The target was a DUF3108 domain-containing protein: MCFSKTMCSLLLTLPGGLYATGFGLPPEAAAAQVVDVDEGTFIVELDGRRMGTERFRIRRSGIGDNMRTIAQATLEIVEGGLGQTVQSGISTLGAGMSLDLYDVKVSAPSELSVLLERHGDRMVSVTSSETGVEEREYRQVQARTPTVLLDHFFAHHYFFITPYQAIGGTNLSVILPRPGGQSTGTLRMIGVEPLAFETVTVQAQRLELRLDGAVHEIWLDGQSRVLQVRIRSQGYLAQRITPPS

The starting binder was a nanobody, numbered here sequentially along its chain: EVQLVESGGGLVQPGGSLRLSCAASGFIFSKYFMSWVRQAPGKGLEWVAVISLDGNETDYVDSVKGRFTISRDNAKKSLYLQMNSLRAEDTAVYYCAREGFFGWIPSPDNIQVRGQGTLVTVSS

Here is the predicted structure of the unmutated complex.
């Protein structure tokens, strides 16, 4: 399965099969190729207790201004004695991963869905629940204060704020789609430090996002893939089962 | 005013081919995964095929792999299903559907909007 790995295809392709051979394979320039950016599972803890898992997958296609980076995830947790399954998808445009669309569905204990779309300089959100339908508008995406999205218990969302990391700090406008709101945060690069996993220790870049009186700590690998997120004031910790590589 | 309008259904002999079309309006077509689902007489909905928003990824239910091809034209806001080597068990009402943007799990439960359908009958 080396479709996107041209050098691998010379050793693995079947003559006459899919893109038949590495020798006769047409250039991939005719169609955008999907690239796997990251895929994995976080163990989610609250107040030191394992609550469940977040499985996710991030893929990218296209180039330049038409590049799309898309993440899809399933969160399965127990909170307050109640099981919860949440599915989400986020779509972004360009190298800066500008927010374009967000879709989330809570299946239990009560159904809730949010669909958020970029309409020019506004983000329009429709929330559907057992009690009805609500629309919201959020302030426009601005060049000086990029608009990003973070949703409850989704550690992979922090991948999408990494283009804005800077030594001197960056102000972000953060949409919080559940229950709905928008706040200004400040993202800063802190430094590189070791991060321990069960069987391996890796070097990780730590960032801090200060948002709504809380500090969100984010640990990234060398490709800016999220290894761990911690919000100490909320007792939240999400760590990859295994670091990607 | 989200609308999905299917066309191209009809009566065809086993081994024949049909191409279904779906015209989309009332939403930004290129932002959404799209799918075909079908309902055979007396059965529930069955997911048939899904295509990513840029068209670069597709998936199919096993029973149609190698015979059916899903495609889209974002400029024309259109979705297509090329159905070859048709069999009697392919007889169904076929629906064009806009998917939720969740994990890529092919299921009729992920449909946000669908059209009224187009009937395909495969009979000798």

All structures and effects described here were predicted computationally, and none was confirmed by experiment.

The first mutant, G100V+W104H, sharply decreased predicted affinity relative to the starting template. Both CDR3 residues had been at the margin of the interface, Gly100 grazing target Asp103 and Trp104 grazing target Gln72. The mutant could not be placed reliably, and such light contacts did not explain the loss. A branched valine may have strained the loop, or the loop may have needed the large indole, but the pair left the cause open.

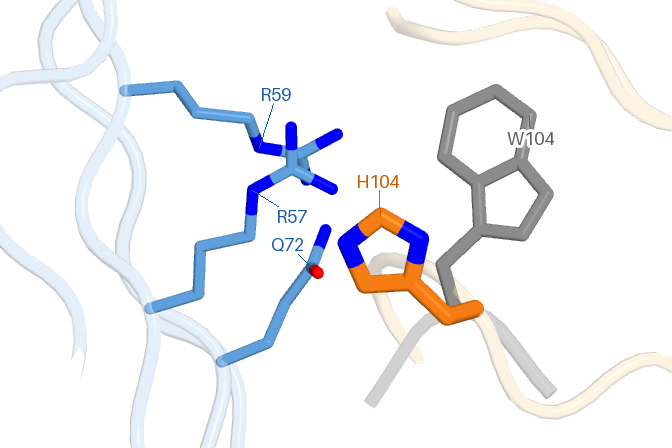
W104H near target Arg57, Arg59 and Gln72, with the old side chain in gray, the new one in orange and target residues in blue. These views use one predicted model apiece and draw its polar contacts as dashes; the discussion ignores those that don't recur across predictions.

Predicted affinity also decreased with D54N+F102Y. In the template, Asp54 of CDR2 hydrogen-bonded to target Ser61, while Phe102 of CDR3 lay against the target's strands at Gln87, Ser88, Asp103, Val104 and Lys105. One mutation removed a charge and the other added a hydroxyl to a well-surrounded ring. Either could have been responsible, and no dependable structure emerged.

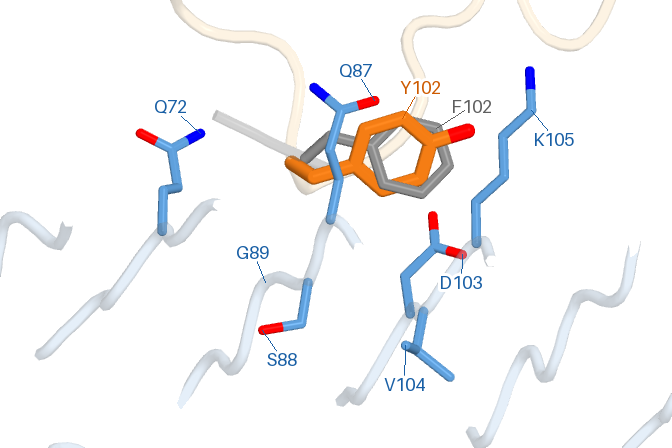
F102Y among target Gln87, Ser88, Asp103, Val104 and Lys105.

E57S, in CDR2, caused a large decrease in predicted affinity. The binder's Glu57 had rested against target Val34 and formed a salt bridge with target Arg59. The mutant's binding mode was uncertain, but serine is short and neutral, so it probably gave up both the packing and the charge pairing.

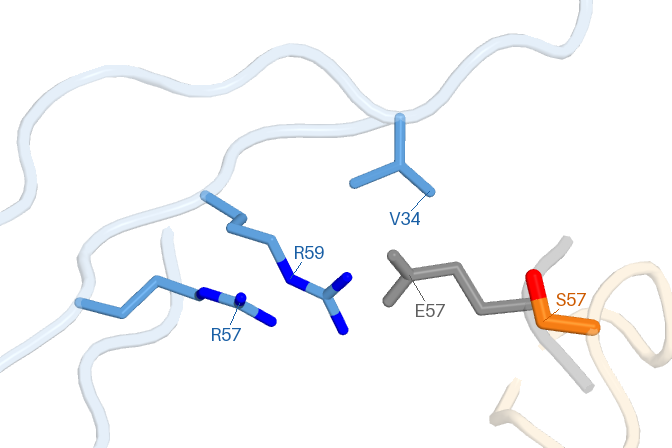
E57S beside target Val34, Arg57 and Arg59.

With F102H alone, predicted affinity decreased. Histidine kept a flat ring at this CDR3 position, but a smaller and more polar one, and the complex was no longer modelled with confidence. The target surface around Ser88 and Val104 seemed to prefer the broad nonpolar face of phenylalanine.

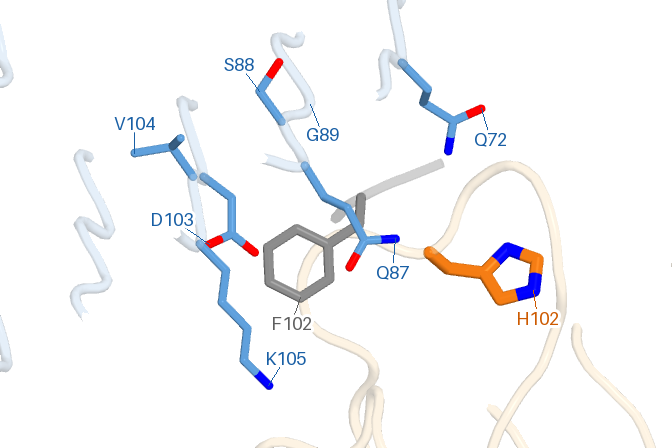
F102H laid onto the template's pose, with target Gln87, Ser88, Asp103, Val104 and Lys105.

The W104N mutant had lower predicted affinity than the template. The binder's Trp104 had only brushed target Gln72, yet with asparagine there the nanobody found no well-defined position. The contacts offered little explanation, though the bulky ring may have helped hold CDR3 in shape.

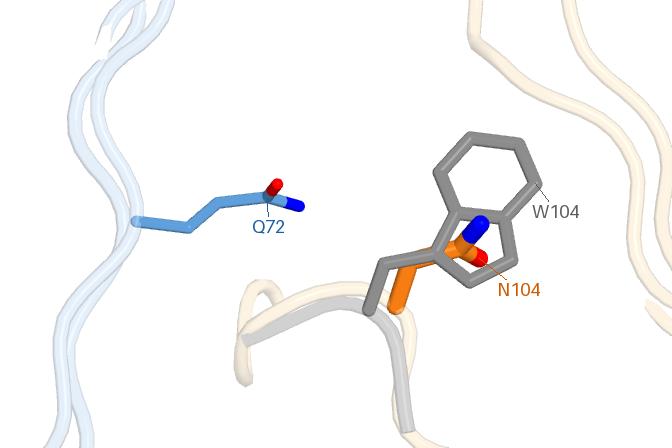
W104N next to target Gln72.

F101H decreased predicted affinity as well. Phe101 of CDR3 had sat at the heart of the site, against target Ile70, Gly89, Ile90, Ser91, Leu101 and Asp103, with its backbone hydrogen-bonded to Gly89 and Asp103. There was no trustworthy pose to inspect, but a polar imidazole was presumably costly to bury in this largely nonpolar patch.

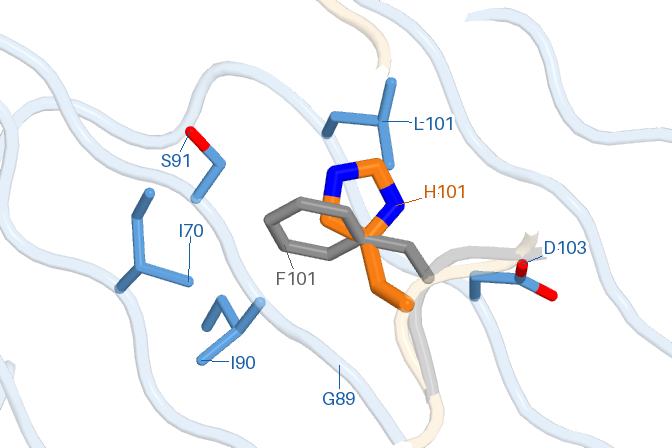
F101H among target Ile70, Gly89, Ile90, Ser91, Leu101 and Asp103.

For D109Y, further along CDR3, predicted affinity fell steeply. The binder's Asp109 had made only glancing contact with target Lys105, too little to account for the drop, and the mutant's orientation was unresolved. An acidic group may have been useful near the lysine, or the bulk of tyrosine may have disturbed the loop.

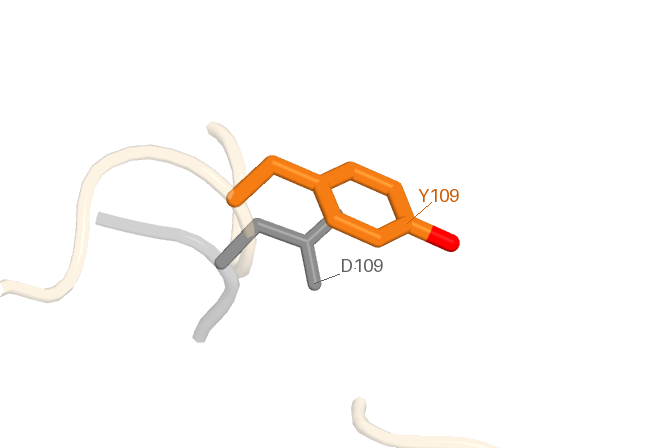
D109Y, with no target residue close enough to be drawn.

Combining F33W+E57S decreased predicted affinity. Phe33 of CDR1 had lain just within reach of target Ile70, while the serine again removed the carboxylate that paired with target Arg59. The loss was milder than with E57S alone, hinting that tryptophan compensated in part, but neither mutant gave a structure firm enough to show how. The starting design remained the template.

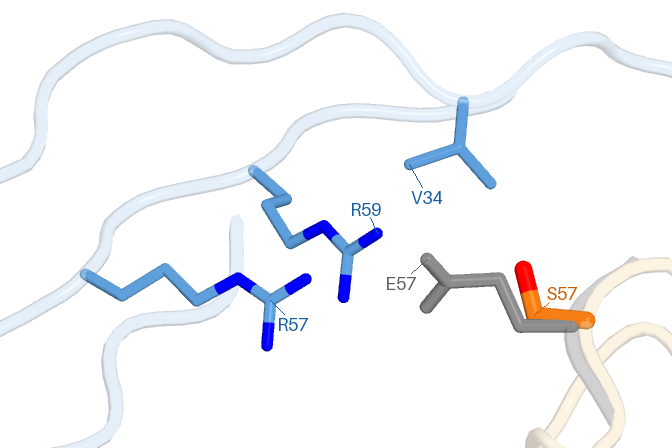
E57S laid onto the template's pose, with target Val34, Arg57 and Arg59.

F101L increased predicted affinity, and this mutant became the template. The nanobody shifted on the target, and its new leucine packed against target Gly89, Ile90 and Leu101. The backbone at this position kept its hydrogen bond to target Asp103 and exchanged the one to Gly89 for one to Gln72, while the binder's Lys31 moved off target Leu101. Since leucine touched less of the patch than phenylalanine had, the gain probably came from better seating. Taken with the histidine result, this suggested that nonpolar character mattered here more than a ring.

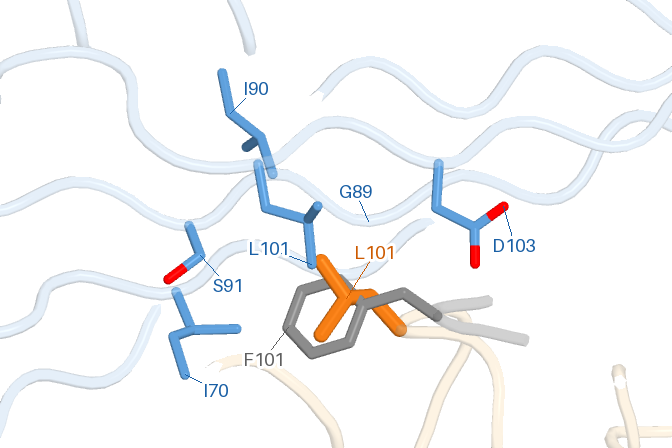
F101L among target Ile70, Gly89, Ile90, Ser91, Leu101 and Asp103.

On the new template, W104E lowered predicted affinity. In the shifted pose, the binder's Trp104 lay against target Arg57, Arg59 and Gln72. Glutamate might have seemed a natural partner for the arginines, but the mutant yielded no convincing complex. As with asparagine, the likely problem was loss of the large indole, which can both support a loop and offer a flat face to arginine side chains.

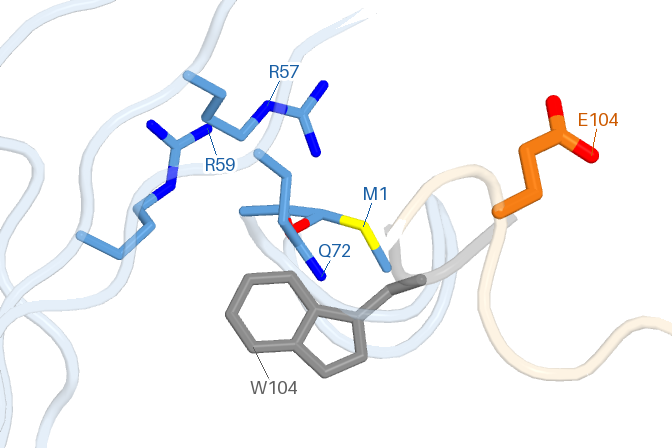
W104E near target Met1, Arg57, Arg59 and Gln72.

G100A left predicted affinity essentially unchanged. Alanine at this CDR3 position skimmed target Asp103 just as glycine had, so the added methyl appeared to be tolerated without contributing anything. The template kept its glycine.

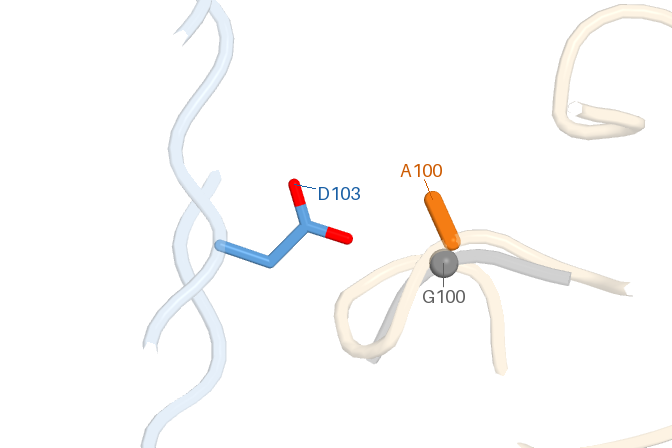
G100A next to target Asp103.

A decrease in predicted affinity followed E57V. Valine preserved the packing against target Val34, and the binder's Trp104 picked up a contact with target Phe56, but the salt bridge to target Arg59 was gone. Serine and valine had now both fallen short of glutamate, which pointed to the charge pair as the feature that packing could not replace.

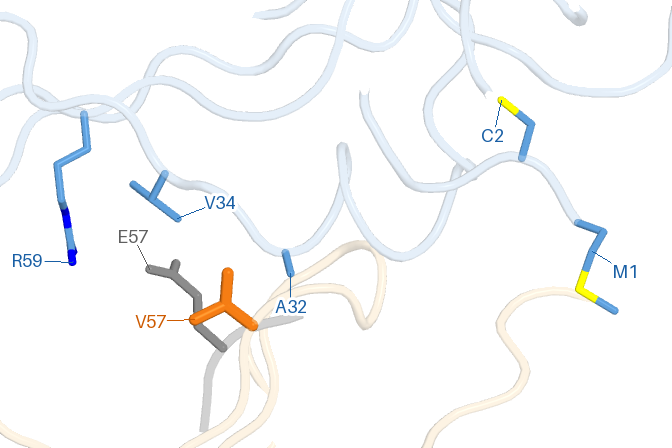
E57V with target Ala32, Val34 and Arg59 among its neighbours.

With E99V, at the start of CDR3, predicted affinity increased, and the mutation was carried forward. Neither glutamate nor valine made a persistent contact with the target, and the only change at the interface was that the binder's Leu101 stopped packing against the target's Leu101. The contacts therefore did not explain the gain. Valine may have supported the base of the loop better, or removed an unfavorable charge.

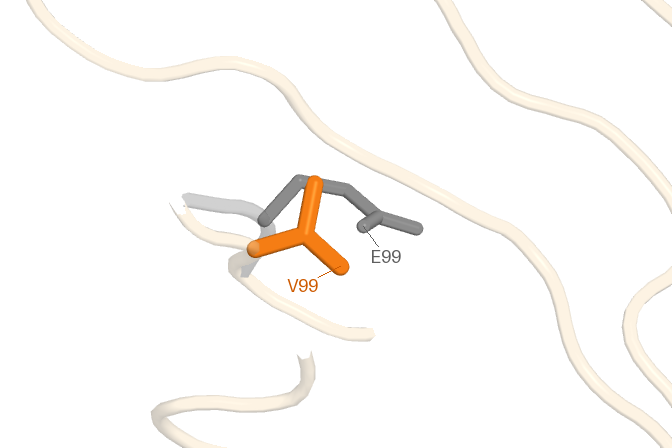
E99V, with no target residue near enough to be shown.

The CDR2 pair D54L+N56D raised predicted affinity and joined the template. Beforehand, the binder's Asp54 had hydrogen-bonded to target Ser61, while its Asn56 only brushed target Ala32 and Ser61. Afterwards, Leu54 packed against target Ser61 and Arg68, and Asp56 took over the hydrogen bond to Ser61. The loop thus seemed to gain nonpolar packing while keeping its polar anchor, although neither mutation was tested alone.

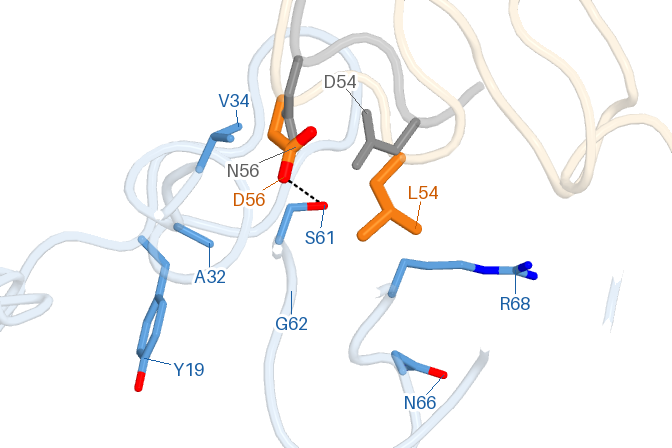
D54L+N56D near target Ala32, Val34, Ser61, Gly62 and Arg68.

Tried again on this template, G100A increased predicted affinity and was kept. The alanine itself still hardly reached target Asp103, but its CDR3 neighbours gained contacts: Leu101 packed against target Asp103, Phe102 against target Val104, and the backbone of Gly103 hydrogen-bonded to target Gln72. Meanwhile the binder's Phe33 lost its packing against target Ile70. Alanine restricts the backbone more than glycine does and may have settled the loop against the strands. Because the same mutation had been neutral earlier, the benefit apparently depended on one or more of the intervening mutations.

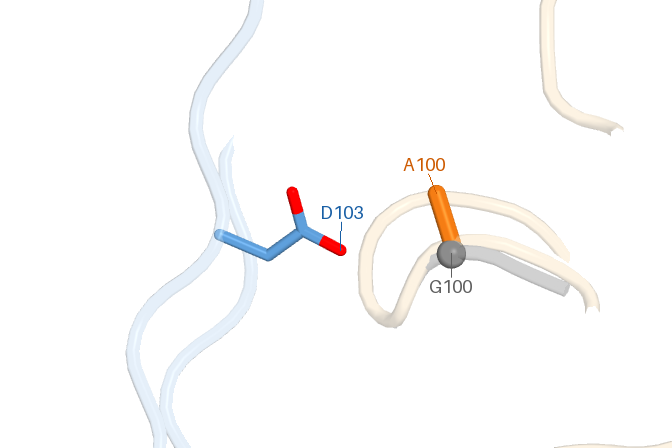
G100A beside target Asp103.

The best design of the series carried D54L+N56D+E99V+G100A+F101L, with a confidently modelled interface and a predicted affinity far above that of the start: EVQLVESGGGLVQPGGSLRLSCAASGFIFSKYFMSWVRQAPGKGLEWVAVISLLGDETDYVDSVKGRFTISRDNAKKSLYLQMNSLRAEDTAVYYCARVALFGWIPSPDNIQVRGQGTLVTVSS

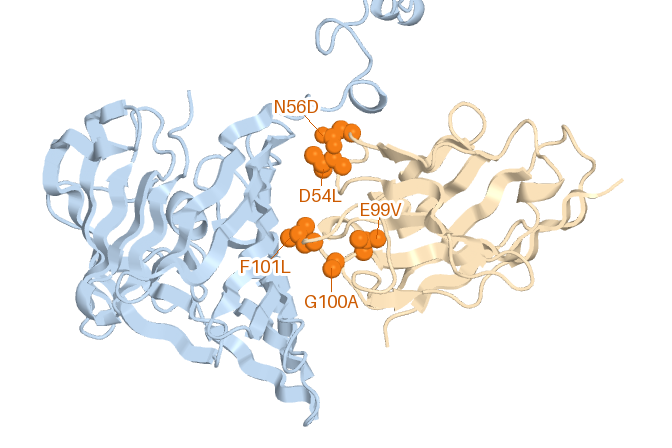
The whole final complex, with the target in pale blue, the binder in pale orange and the side chains that differ from the start as orange spheres.

Overall, the predictions favored a binder that laid two nonpolar CDR3 side chains across the target's strands. Leucine was preferred at binder position 101, against target Ile70, Gly89, Ile90 and Leu101, and phenylalanine at 102, against target Gln87, Ser88 and Asp103 through Lys105. Hydrogen bonds from the CDR3 backbone to target Gln72, Asp103 and Lys105 surrounded this core, along with one from the binder's Gln112 to Asp103. The loop did best with valine at 99 and, in the final context, alanine at 100, both apparently acting indirectly.

In CDR2, the predictions favored glutamate at 57 to pair with target Arg59, and leucine at 54 together with aspartate at 56 to engage target Arg68 and Ser61. The binder's Leu53 packed beside them against target Arg68 and Ile70. In CDR1, Lys31 formed a salt bridge with target Asp100, Tyr32 hydrogen-bonded to target Glu117, and Ile28 lay against target Glu117 and His119, though these positions, like Leu53, were never varied.

The changes to avoid, by these predictions, were histidine at binder position 101 or 102, loss of the negative charge at 57, smaller polar residues in place of Trp104, and tyrosine in place of Asp109. The last two positions had scarcely touched the target in the starting model, so sparse contacts were a poor guide to which residues could safely be replaced.